# A minibinder against an Arenibacter response regulator receiver domain

The starting design is a 94-residue helical minibinder that lays its first two helices against a helix and nearby loops of its target, a response regulator receiver domain-containing protein from Arenibacter.

Target sequence: MNFSIIDDDELYVFLIKKTLTKVAPIQFTNVFGNGLDAYNFIKENRENQDLLPDVLLLDLNMPIMDGWEFLEAYTKLKPTICKPIAIYICSSSISPDDVIAAENHIEVTDYIVKPLSKEKINQLLKTFNLSTPPKNSSL

Starting design: GEAELRRRVEQKIGYLRAYKDDIKNSPAYRREVAAVMTRQNRRLAAPSPEAEQRLYELTDALIFGDLTPAQAEGYEQEIVAIVLAGARLKRRLQ

On binder helix 1, Tyr15 rests against target Tyr12, Lys114 and Pro115, while Tyr19 covers target Leu15, Ile16, Thr19 and Pro115. On binder helix 2, Tyr29, Val33 and Val36 gather around target Phe14. Binder Arg8, Lys12, Arg39 and Arg43 form salt bridges with the target's acidic stretch of Asp8, Asp9 and Glu10.

All structures and effects on binding here are computed predictions, not measurements. Each design is made from, and compared with, the best so far, called the incumbent.

## Helix 1 and the target's hydrophobic patch

Q: Should I worry that Lys12→Ser/Tyr19→Phe/Glu73→Arg might wreck binding?

A: No, it is predicted to enhance binding, and becomes the incumbent. Binder Phe19 keeps the tyrosine's hydrophobic contacts but loses its hydrogen bond to the backbone of target Leu116. Binder Ser12 gives up the salt bridge to target Asp9, and binder position 73 makes no lasting contact either way. Elsewhere, binder Ile23 meets target Leu15 and binder Gln40 gains a hydrogen bond to target Asp9. No single change can take the credit.

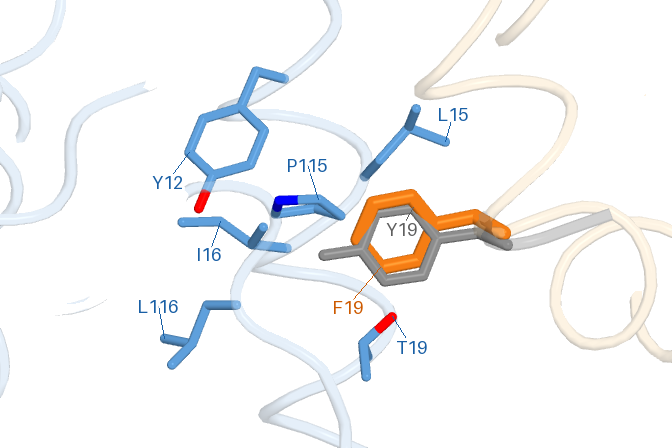
Binder Tyr19→Phe, with the old side chain gray, the new one orange, and target residues including Leu15, Ile16, Pro115 and Leu116 blue. The close-ups each come from a single predicted structure, whose polar contacts are dashed; some don't hold up in repeat predictions, and the text doesn't count them.

Q: How does the Phe19→Leu design bind compared with the incumbent?

A: It is predicted to bind far more weakly, so Phe19 stays. The ring spans target Leu15, Ile16, Thr19 and Pro115, whereas leucine reaches only Leu15. Hydrophobicity alone seems insufficient for a patch this broad.

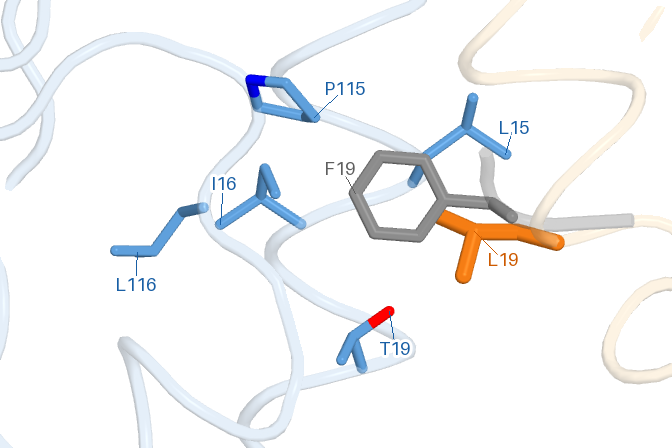
Binder Phe19→Leu beside target Leu15, Ile16, Thr19 and Pro115.

Q: Is Phe19→Ile/Val36→Tyr predicted to bind more strongly?

A: No, predicted binding is far weaker, and neither change is kept. The binder can no longer be placed reliably, so its new contacts are unknown. Isoleucine removes the ring, and tyrosine may crowd the space where binder Val36 meets target Glu10, Leu11 and Phe14. Either or both could be responsible.

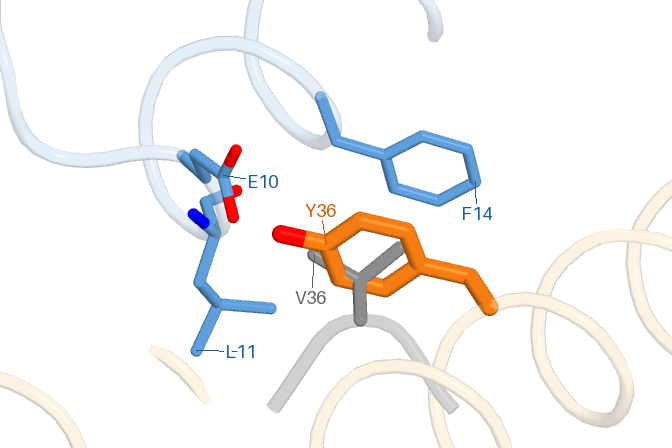
Binder Val36→Tyr, laid onto the earlier design's pose, with target Glu10, Leu11 and Phe14.

Q: Is Asp22→Ser a threat to binding?

A: No, binding is expected to improve, and this design takes over. Binder Asp22 forms a salt bridge with target Lys118, while serine has no stable partner. Binder Gln40 also loses hydrogen bonds to target Asp9 and the Glu10 backbone. These losses do not explain the gain.

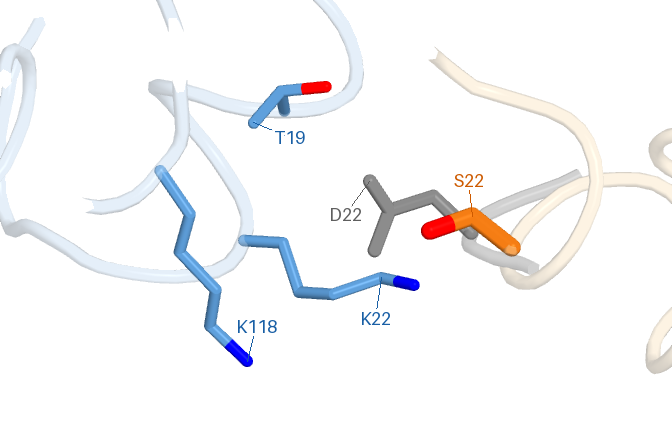
Binder Asp22→Ser with target Thr19, Lys22 and Lys118.

Q: How does Phe19→Ala compare with the incumbent?

A: Its computed binding is much weaker, and the change is dropped. In the incumbent, binder Phe19 lies against target Leu15 and Thr19. With alanine, no dependable arrangement of the complex emerges. A methyl group probably leaves too much of the patch uncovered, consistent with the leucine result.

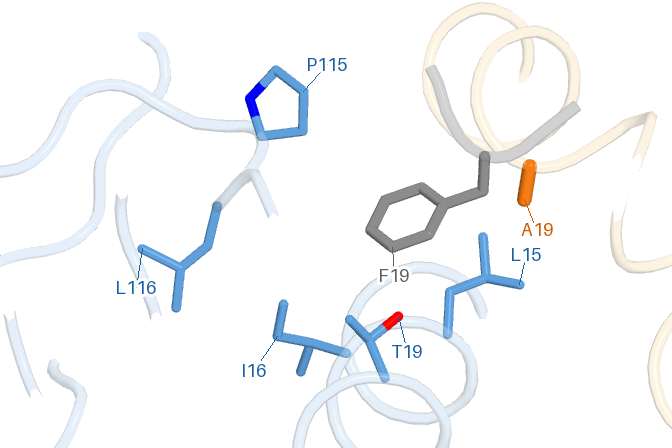
Binder Phe19→Ala with target Leu15, Ile16, Thr19 and Pro115.

## Helix 2 and the polar edges

Q: Is Arg30→Gly expected to strengthen binding?

A: Yes, predicted binding is stronger, and Gly30 is carried forward. Neither residue holds a contact with the target, but other positions shift. Binder Val33 reaches target Leu15, and binder Gln40 regains its hydrogen bonds to target Asp9 and the Glu10 backbone. Meanwhile, binder Leu16 leaves target Leu11, and binder Glu32 loses its salt bridge to target Lys18. Glycine usually destabilizes helices, but here it may let helix 2 settle differently.

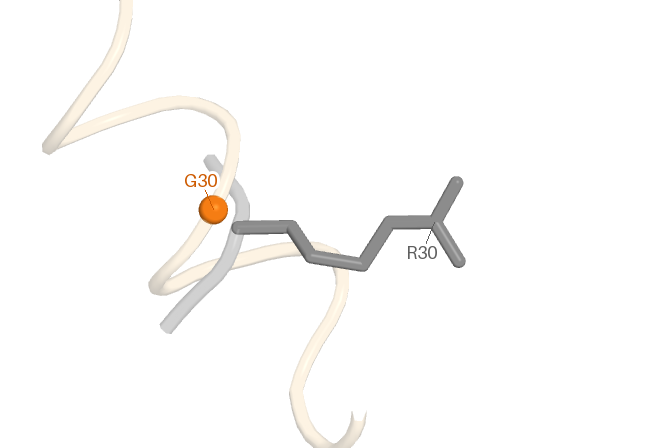
Binder Arg30→Gly, with no target residue near enough to draw.

Q: Should I be concerned about Phe19→Tyr/Val33→Phe/Arg39→Asp?

A: Yes, binding is predicted to worsen, and the incumbent stands. Binder Tyr19 restores the hydrogen bond to the backbone of target Leu116 but loses target Ile16. Binder Phe33 adds contact with target Leu11. Binder Asp39 replaces a salt bridge to target Glu10 with a nearby like charge, and the bridge from binder Arg8 to target Asp8 also goes. Repulsion is a plausible cost, though this design cannot separate the changes.

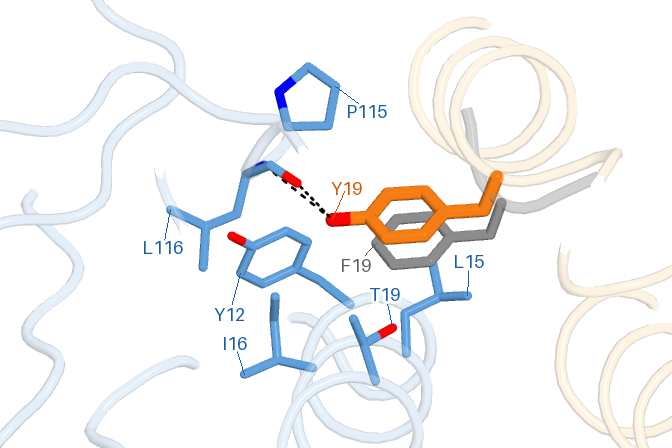
Binder Phe19→Tyr among target Leu15, Ile16, Pro115 and Leu116.

Q: How does Arg7→Met/Arg8→Leu/Gln40→Asn fare against the incumbent?

A: It is modelled as binding far more weakly and is set aside. Its placement is too uncertain to read contacts from. In the incumbent, binder Arg7 only grazes target Ser92, but binder Arg8 pairs with target Asp8, and binder Gln40 hydrogen-bonds to target Asp9 and the backbone of Glu10 and Leu11. Leucine cannot form a salt bridge, and the shorter asparagine may not reach, but neither change is tested alone.

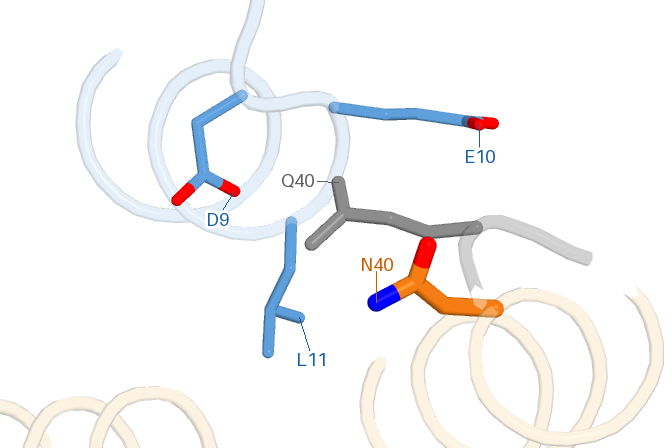
Binder Gln40→Asn with target Asp9, Glu10 and Leu11.

Q: Is the Ser22→Glu design predicted to bind more tightly?

A: No, predicted binding is comparable, so Ser22 stays. Serine merely brushes target Lys22, whereas glutamate forms a salt bridge with it and a hydrogen bond to target Thr19. Binder Gln40, however, loses its bond to target Asp9. The effects may cancel, or the new pairs may offer little over contact with water.

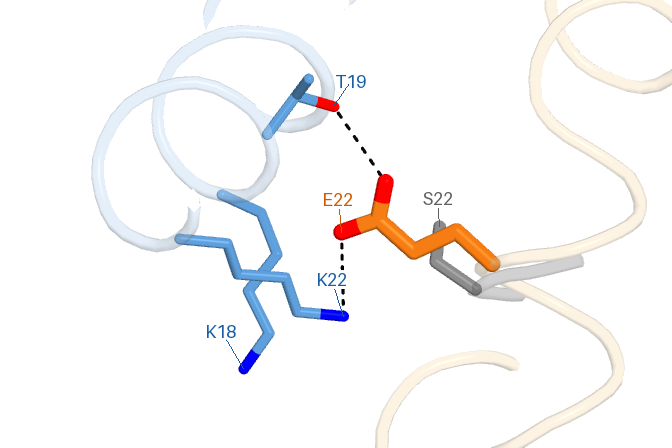
Binder Ser22→Glu near target Lys18, Thr19 and Lys22.

Q: Could Leu44→Gln spoil binding?

A: No, it seems to leave predicted binding alone, and the incumbent remains. Neither side chain steadily engages the target from this helix 2 position, which probably explains why a polar replacement matters little.

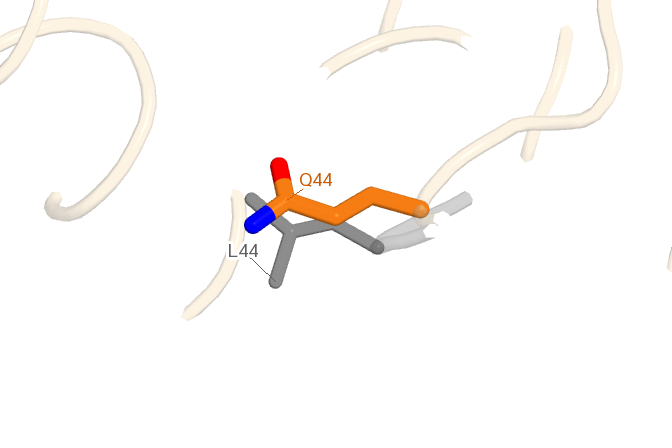
Binder Leu44→Gln, with no target residue within drawing distance.

## Side chains around the target helix

Q: How does Tyr29→Trp bind relative to the incumbent?

A: It is predicted to bind more weakly, so Tyr29 is retained. Both rings lie against target Phe14 and Lys18, and the contacts alone do not explain the difference. The larger indole may fit that surface less comfortably.

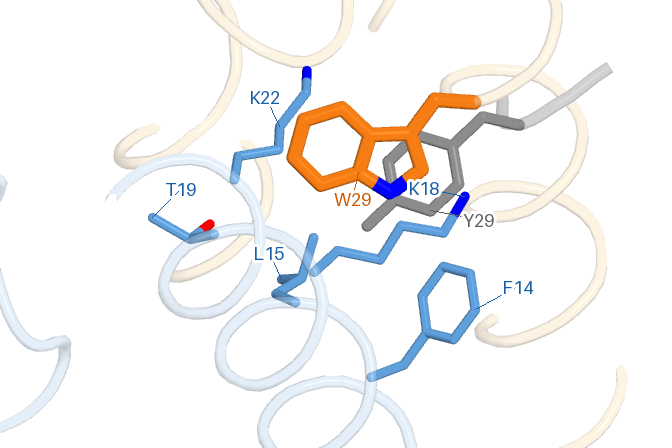
Binder Tyr29→Trp beside target Phe14, Leu15 and Lys18.

Q: Is Ser22→Gln/Arg42→Met predicted to bind more strongly?

A: Yes, modelled binding is stronger, and both changes enter the incumbent. Where serine hardly reaches the target, binder Gln22 lies along target Lys18 and hydrogen-bonds to target Thr19. Binder Phe19 also picks up target Tyr12. Binder position 42 has no persistent contact before or after. Glutamine's reach and neutral amide offer a plausible explanation, but an indirect contribution from methionine cannot be excluded.

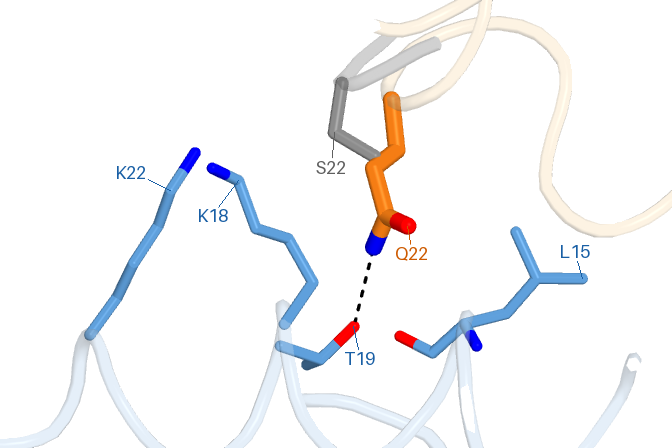
Binder Ser22→Gln with target Leu15, Lys18, Thr19 and Lys22.

Q: Is there reason to worry about Tyr15→Val?

A: Yes, binding is expected to weaken, and the tyrosine stays. Valine keeps the contact with target Tyr12 and adds target Leu11. Binder Gln11 and Ala18 gain contacts with target Asp9 and Pro115, respectively, while binder Gln22 slips off target Lys18. Despite the new partners, valine may be a poor substitute because it offers less surface and is less suited to a helix.

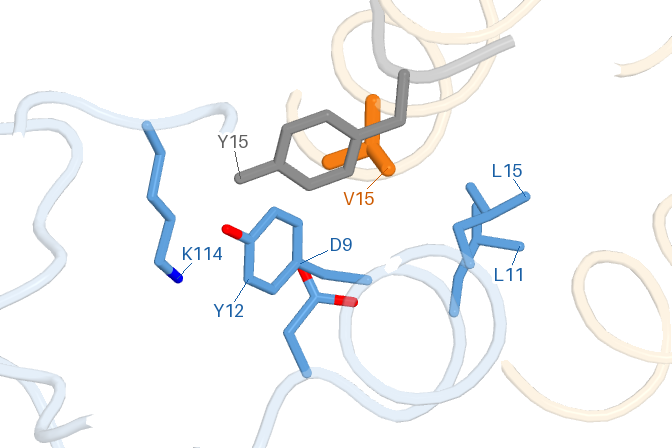
Binder Tyr15→Val with target Leu11, Tyr12 and Lys114.

Q: How does Ser12→Ala measure up to the incumbent?

A: Its predicted binding is about the same, and the change is not adopted. Serine skims target Asp9 and Leu11, and alanine skims only Leu11. The hydroxyl apparently contributes little.

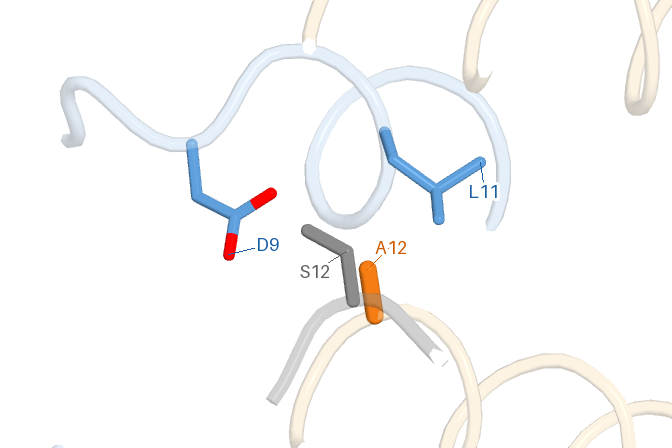
Binder Ser12→Ala near target Asp9 and Leu11.

Q: Is Val33→Phe expected to tighten binding?

A: No, computed binding is far weaker, so Val33 remains. Valine sits against target Phe14 and Leu15, and phenylalanine extends to target Leu11 as well. Binder Glu32 regains its salt bridge to target Lys18, but binder Phe19 loses target Tyr12 and Ile16, and binder Gln22 loses target Lys18. Extra bulk on helix 2 may lever helix 1 off its patch. This change may also have burdened the earlier design that contained it.

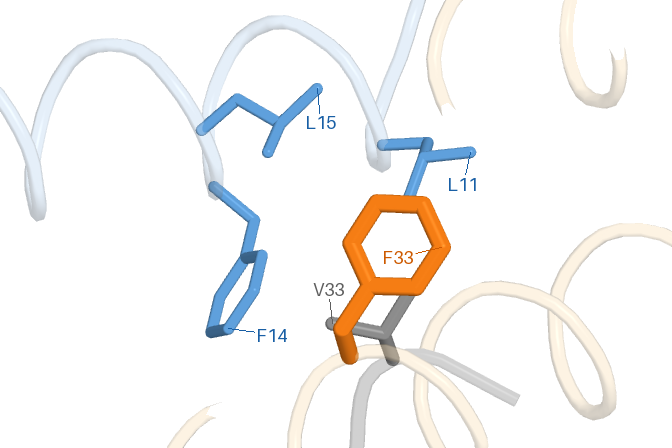
Binder Val33→Phe with target Leu11, Phe14 and Leu15.

Q: Might Met37→Gln harm binding?

A: Yes, binding is predicted to worsen, and Met37 is kept. Both side chains touch target Leu11, and binder Arg8 gains a hydrogen bond to the backbone of target Asp8. A polar amide is probably a poorer neighbor for leucine than the flexible, nonpolar methionine.

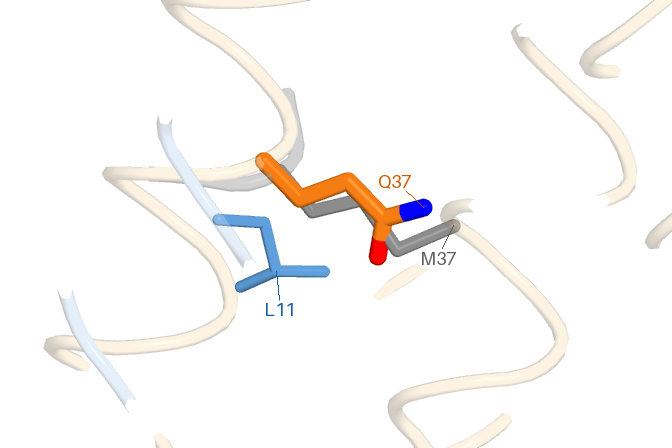
Binder Met37→Gln beside target Leu11.

## The whole interface

The best design carries Lys12→Ser/Tyr19→Phe/Asp22→Gln/Arg30→Gly/Arg42→Met/Glu73→Arg. It is predicted to bind far better than the start, and its interface is modelled with confidence.

Final design: GEAELRRRVEQSIGYLRAFKDQIKNSPAYGREVAAVMTRQNMRLAAPSPEAEQRLYELTDALIFGDLTPAQARGYEQEIVAIVLAGARLKRRLQ

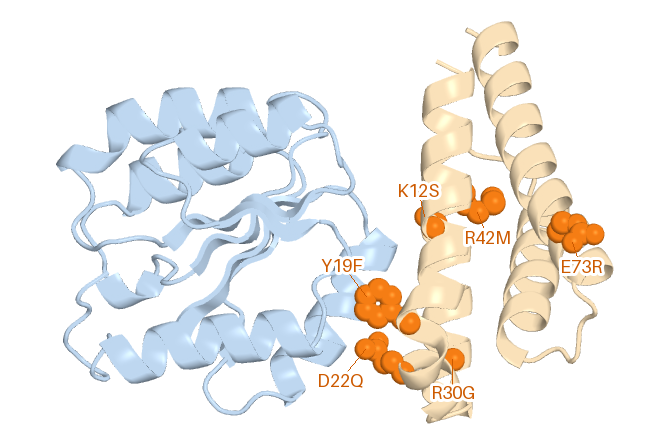
The final complex, with the target pale blue, the binder pale orange, and side chains that differ from the start as orange spheres.

The predictions favor a closely fitted hydrophobic center. At binder position 19, they favor phenylalanine across target Tyr12, Leu15, Ile16 and Pro115, with leucine and alanine faring far worse. Around it, they prefer binder Tyr15 against target Tyr12, binder Tyr29 and a compact Val33 against target Phe14, and a nonpolar binder Met37, alongside Val36, against target Leu11.

At the edges, the favored design pairs binder Arg8 and Arg43 with target Asp8 and Glu10. Binder Gln11, Gln22 and Gln40 supply hydrogen bonds to target Ser92, Thr19 and the Glu10–Leu11 backbone, respectively, though their individual contributions are not isolated. Binder Gly30 is favored over arginine without any lasting target contact.

The predictions argue against shrinking the binder's rings at 15 or 19, enlarging 29 or 33, or putting a polar amide at 37. More tentatively, since these changes come in groups, they disfavor placing an acid beside target Glu10 or disturbing binder Arg8 and Gln40.